# Editing a helical minibinder against TsaE

A tryptophan sits on a β-strand of TsaE, close to a helix lined with glutamates. This alphaproteobacterial protein, which helps make the tRNA modification threonylcarbamoyladenosine, was the target for a 90-residue minibinder. None of the binders here was made or assayed; all structures and binding effects are predictions.

Target sequence: MANRELTLKLSDDAATAALGARLGAAARAGDVVALYGDLGAGKTTLARSLIRHLTGPETDVPSPTFTLVQTYSAPAFPLWHFDLYRLEHPGEVRELGLEEAVDGLALIEWPERLGSYLPAQRLEVRLSFDGAGRIARLVDFDDWSTRIDGDWPQSHE

Starting binder sequence: SELEKRMDAQEAFLKDLEAKIAAAEGAEGGDKEAYEEMLKQAQEMLQELNEMLEEESKKGATGKQRRRMLRLIFMAARLIIRAQKLLAAQ

Structure prediction before any mutation:
């Protein structure tokens, strides 16, 4: 099944932060954003910017390396930020209330740790290195292509 | 065990905090200072629980112990959202 995909070149950290803000502006209650990428690819920069867009520029977004879950209250819906690096077994996610979290926005780092628990309706944001910059590949398993401006060709999967 | 006793105390604290937040949600008047304290307590407990999960996992916490710590983390995270909503209504 082919999903719509948008590829963006991100020249610097400011461009990564700008993408985070754009995703935050487009987000709705019930959305899932899954962030993929190696360490240092910009996931934290993007996540922080998305969260601050929804909650305010002064919101303290901790450096999350070993913080499994954080929550924030935005005016329209709650935000759940999961960093699953330390998840040891996908079944542990049942204890985290991931199903309940989808009543707001769920922002998930290291989503490959979820296995079959990964929500089917989601936006995947895949960050990779491109020299000094990054490439963001957005893969839409929902309706994000109707909310984010850009050329969204179908993927060749 | 000492870990189980610690988790018992943390759970009791969170249940008490939840009861206070629930009472505040049902009240007609606001007490901003009290709501700020509820939020601070929930945030500090969530941080403590995240750190404990890391420490105890390194010490070989069982899968059962890990799952309980995750449940406490989720409980604390929910209380932060509820306390923030109380403050936003002020």
């Amino acid at each position: 099944m082919a999903n719509r995909e948008l590829t963006l070149k991100l020249s610097d950290d400011a461009a990564t932060a700008a993408l985070g803000a754009r995703l935050g502006a487009a987000a709705r209650a019930g959305d899932v954003v899954a962030l993929y990428g190696d360490l240092g690819a910009g996931k934290t920069t993007l996540a922080r910017s998305l969260i601050r867009h929804l909650t305010g520029p002064e919101t303290d977004v901790p450096s999350p390396t070993f913080t499994l879950v954080q929550t924030y209250s935005a005016p329209a819906f709650p935000l759940w930020h999961f960093d699953l690096y330390r998840l040891e077994h996908p079944g542990e996610v049942r204890e985290l209330g991931l199903e309940e979290a989808v009543d707001g926005l769920a922002l998930i780092e290291w989503p490959e740790r979820l296995g079959s628990y990964l929500p089917a309706q989601r936006l995947e944001v895949r960050l990779s290195f491109d020299g000094a910059g990054r490439i963001a590949r957005l893969v839409d398993f929902d309706d994000w292509s109707t909310r984010i401006d850009g050329d969204w060709p179908q993927s060749h999967e | 065990s000492e870990l189980e006793k610690r988790m018992d105390a943390q759970e009791a604290f969170l249940k008490d905090l939840e009861a206070k937040i629930a009472a505040a949600e049902g009240a007609e008047g606001g007490d901003k200072e009290a709501y700020e304290e509820m939020l601070k307590q929930a945030q500090e407990m969530l941080q403590e629980l995240n750190e404990m999960l890391e420490e105890e996992s390194k010490k070989g916490a069982t899968g059962k112990q890990r799952r309980r710590m995750l449940r406490l983390i989720f409980m604390a995270a929910r209380l932060i959202i509820r306390a923030q909503k109380l403050l936003a209504a002020q």

In the starting model, binder helix 3 lay across the target's tryptophan, W80, and its glutamates E92, E95 and E100. Binder helix 2 met target F66, T67, L68, Q70 and R86. Each mutant was built on the running best, initially the starting binder, and compared with it.

## Mutant 1: A77K

Binder A77, in helix 3, rested against target W80. Our calculations indicated that A77K strongly disfavored complex formation. The mutant could not be placed reliably on the target. A long, charged lysine probably did not fit where a methyl group had met the indole ring.

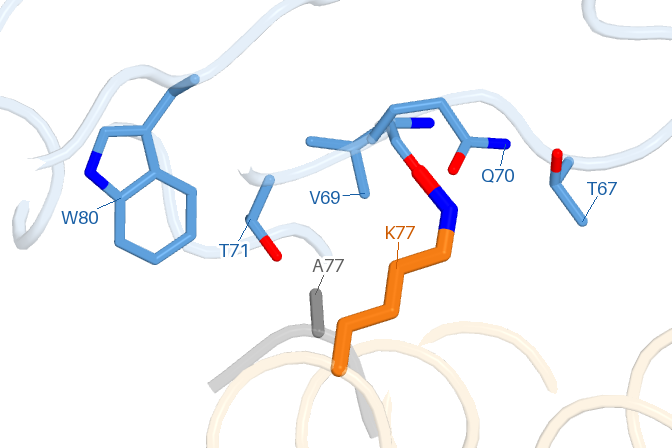
A77K near target V69, T71 and W80, with the old side chain in gray, the new one in orange and target residues in blue. In every panel, a dashed line is a polar contact in that particular model; the text goes by what most predictions agree on, which may be fewer bonds.

## Mutant 2: R66V

Binder R66, in helix 3, formed salt bridges with target E88 and E92. R66V was expected to lower affinity for the target. No dependable model of the complex emerged, but a short, uncharged valine presumably gave up the attraction to those carboxylates.

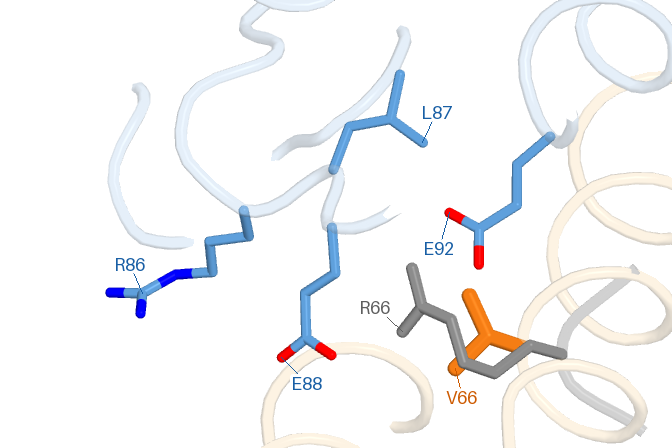
R66V near target R86, L87, E88 and E92.

## Mutant 3: S57N

Binder S57, in helix 2, only grazed target E88. When S57N went into the binder, predicted affinity fell. The binding geometry was uncertain, and so faint an original contact did not explain the result.

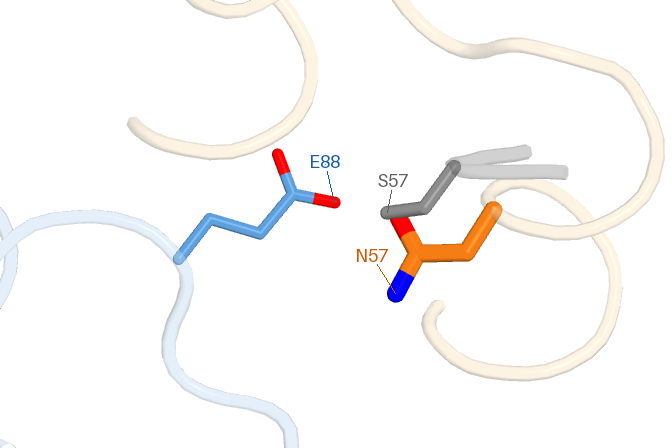
S57N beside target E88.

## Mutant 4: F74V

Binder F74, in helix 3, lay against target W80, L96, G97 and E100. Our calculations indicated that F74V strongly favored complex formation, and this mutant became the running best.

Valine kept the hydrophobic contacts with W80 and L96, while binder R78 now nestled against its salt-bridge partner, target E100. The phenyl ring may have crowded this patch, so that a smaller side chain let the helix sit better despite touching less.

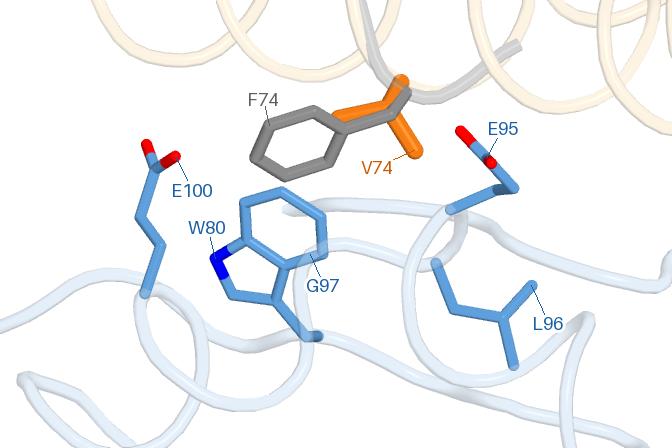
F74V among target W80, L96, G97 and E100.

## Mutant 5: L53F

Binder L53, in helix 2, touched L68 in a target loop. L53F was expected to raise affinity, and it joined F74V in the running best. Phenylalanine kept the same partner, and its broad ring probably covered the target leucine more fully.

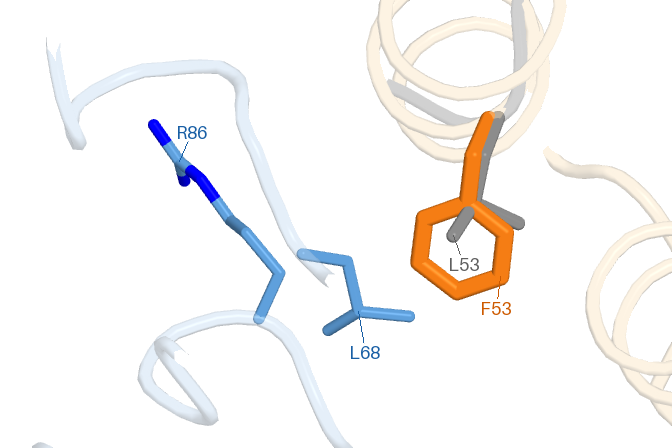
L53F with target L68 and R86.

## Mutant 6: R66D

In the running best, binder R66 paired with target E88 and E92 and also hydrogen-bonded to the backbone of target R86. With R66D in the binder, predicted affinity fell sharply.

Aspartate formed a salt bridge with target R86 instead, and binder A77 lost its hold on target T71. The new ion pair apparently could not make up for bringing a negative charge toward the glutamates.

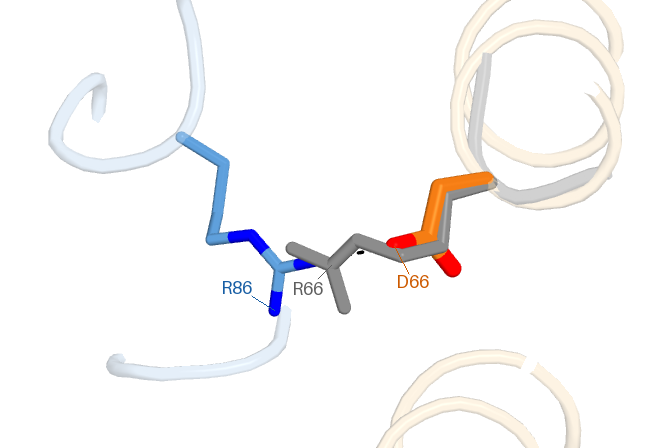
R66D beside target R86, with the old binder laid onto the new pose.

## Mutant 7: L70P and R78M

In binder helix 3, L70 contacted target L68, E92 and E95, while R78 touched W80 and formed a salt bridge with E100. Our calculations indicated that L70P with R78M strongly disfavored complex formation.

No trustworthy bound arrangement was found. Proline lacks the amide hydrogen that a helix needs, and methionine cannot form a salt bridge, so either edit could have contributed.

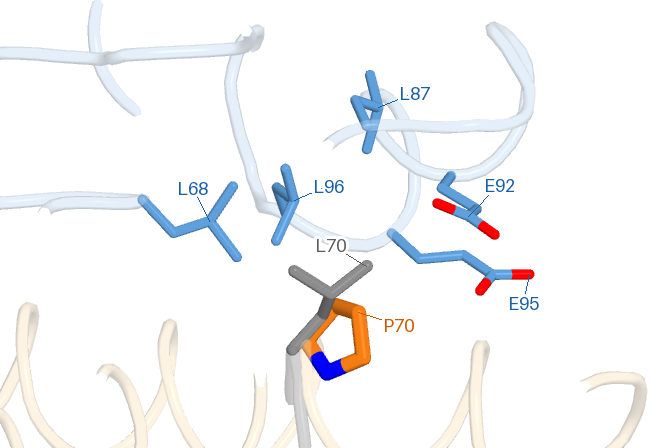
L70P among target L68, E92, E95 and L96.

## Mutant 8: R66K

This edit kept the positive charge of binder R66, which engaged target E88, E92 and the R86 backbone. R66K was expected to lower affinity.

Lysine retained the salt bridges but lost the backbone hydrogen bond, and it leaned on E92 rather than E88. Charge alone seemed insufficient, perhaps because arginine's flat guanidinium group can reach more widely spaced partners.

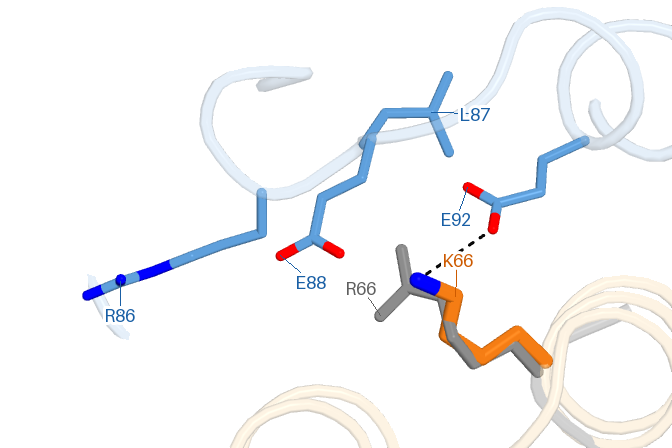
R66K with target R86, L87, E88 and E92.

## Mutant 9: R66A

Here the binder arginine that reached target R86, E88 and E92 was cut back to a methyl group. When R66A was introduced, computed affinity dropped steeply. Alanine merely touched E92, and the missing salt bridges and hydrogen bond were the likely cost.

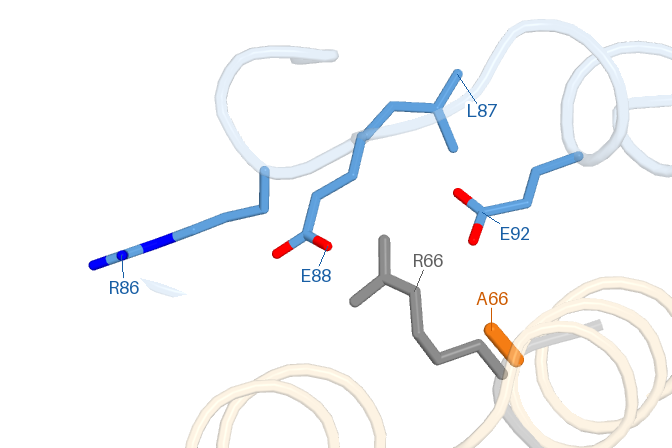
R66A near target R86, L87, E88 and E92.

## Mutant 10: R66H and V74Q

Binder R66 engaged target R86, E88 and E92, while V74 sat against W80 and L96. Our calculations indicated that R66H with V74Q strongly disfavored complex formation.

Histidine touched E88 and hydrogen-bonded to E92 without forming salt bridges, and glutamine kept only L96. Binder L70 traded target L68 for L96, and binder A77 let go of target T71. Weaker charge pairing and a polar amide on a hydrophobic patch were both plausible causes.

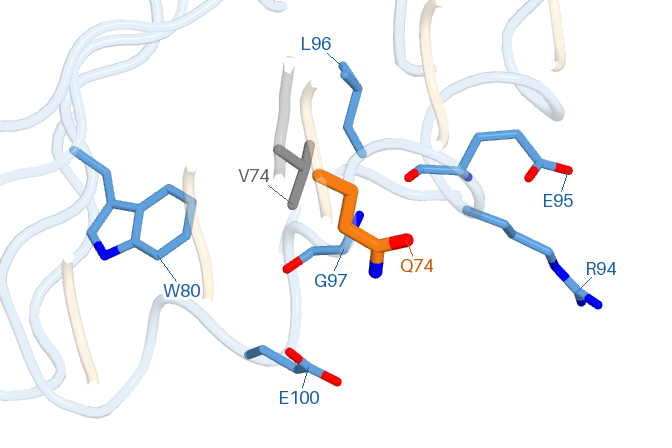
V74Q among target W80, L96, G97 and E100.

## Mutant 11: R78K and Q84G

Binder R78 contacted target W80 and E100. Farther along helix 3, Q84 touched target S73 and hydrogen-bonded to its backbone. Together, R78K and Q84G were expected to raise affinity, and both entered the running best.

Lysine preserved the contacts of arginine, including the E100 salt bridge. Glycine scarcely reached S73, and binder V74 lost contact with W80. These changes did not explain the gain, and neither edit could be credited alone.

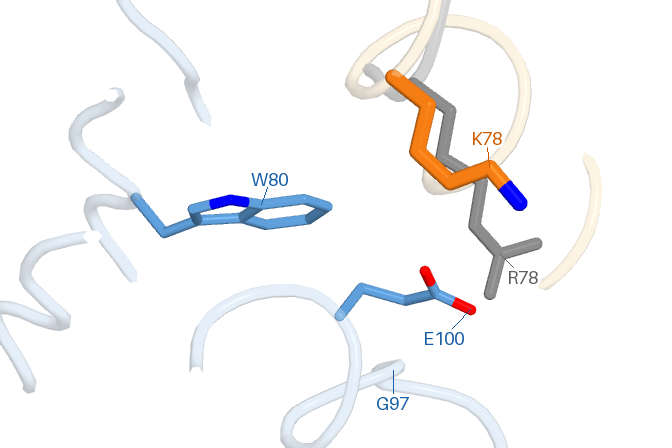
R78K with target W80, G97 and E100.

## Mutant 12: F53Y and A77T

Binder F53 covered target L68, while A77 fitted against T71 and W80, its backbone hydrogen-bonded to T71. When F53Y and A77T went into the binder, predicted affinity fell sharply.

Tyrosine kept L68 and added a hydrogen bond to the target's E88 backbone. Threonine still touched T71 but lost the hydrogen bond and the W80 contact. Binder R66 also lost its bond to target R86 and its salt bridge with E88. Either enlarged side chain might have nudged the helices out of position.

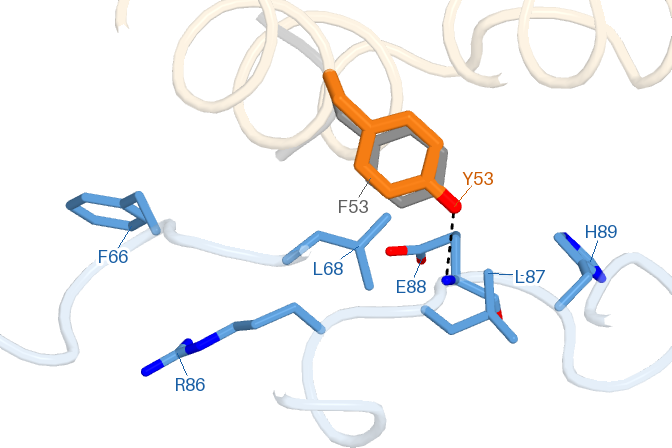
F53Y near target L68, R86 and E88.

## Mutant 13: R66K and L70M

Binder R66 held target R86, E88 and E92, and L70 lay against L68, E92 and E95. Our calculations indicated that R66K with L70M strongly disfavored complex formation.

The binder shifted, leaving lysine without a lasting partner and methionine against target L96. R66K alone had cost less, which suggested that methionine added to the penalty, although that comparison involved an earlier running best.

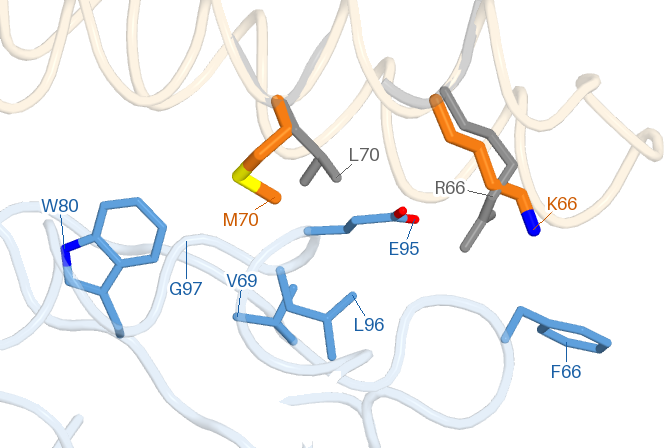
L70M and R66K with target F66, V69, W80, E95 and L96, the old binder laid onto the new pose.

## Mutant 14: A77V

Binder A77 was tucked against target T71 and W80, with a backbone hydrogen bond to T71. A77V was expected to lower affinity greatly.

Valine touched target V69 as well as T71 and W80, but the hydrogen bond disappeared and binder K78 came away from W80. As with lysine at position 77, the likely problem was size: even a modestly larger group could hold the helix off the strand.

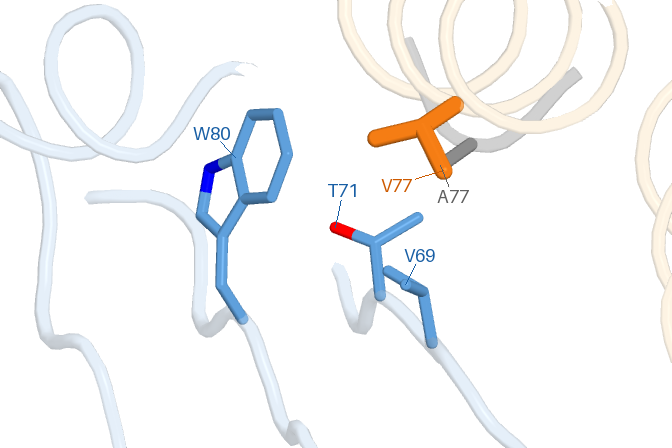
A77V among target V69, T71 and W80.

## Mutant 15: E54D

Binder E54, in helix 2, touched target F66 and formed a salt bridge with R86. With E54D in the binder, predicted affinity held about level, and the running best kept its glutamate. Aspartate made the same contacts, perhaps because the flexible target arginine could accommodate a shorter acid.

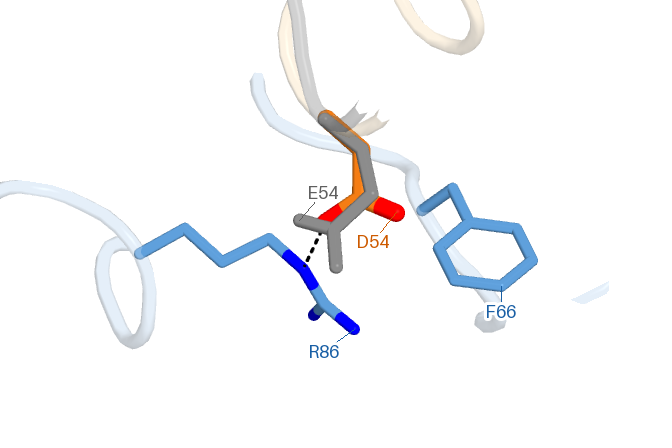
E54D with target F66 and R86.

## The final design

The best design overall was mutant 11, carrying L53F, F74V, R78K and Q84G. It was predicted to bind far better than the starting binder, and its interface was modelled with confidence.

Final binder sequence: SELEKRMDAQEAFLKDLEAKIAAAEGAEGGDKEAYEEMLKQAQEMLQELNEMFEEESKKGATGKQRRRMLRLIVMAAKLIIRAGKLLAAQ

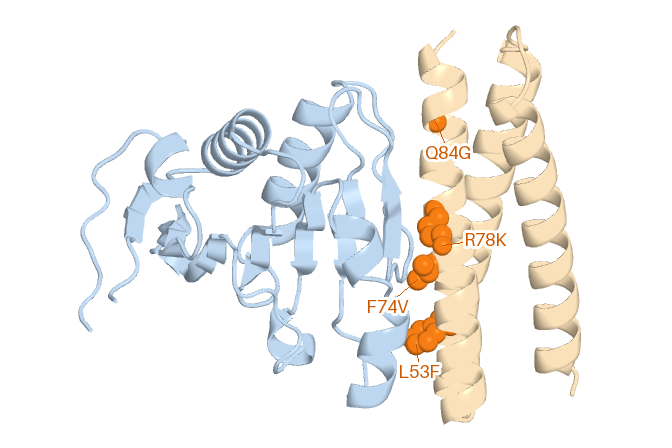
The final complex, with the target in pale blue, the binder in pale orange and side chains that differ from the start as orange spheres.

## What TsaE wants from a binder

The predictions favor compact hydrophobic side chains where binder helix 3 crosses target T71, W80 and L96: alanine at 77 and valine at 74. Around that patch they favor positive charges facing the target's glutamates. Arginine at binder position 66, which reaches E88, E92 and the R86 backbone, outperformed every replacement tried. Binder R71 pairs with target E95 and binder K78 with E100, although lysine at 78 was assessed only together with glycine at 84.

On binder helix 2, the predictions favor phenylalanine at 53 against target L68 and accept either acid at 54 opposite target R86. Binder N50 hydrogen-bonds to the target backbone, and binder L70, I73 and I81 add nonpolar packing, but none of these was varied alone.

The models argue against enlarging binder A77, replacing R66, restoring phenylalanine at 74 or putting asparagine at 57. Proline or methionine at 70, glutamine at 74 and tyrosine at 53 also deserve caution, though each appeared only alongside another edit. Overall, the predictions favor a close fit that preserves the polar contacts at binder positions 66 and 77 over new contacts gained at their expense.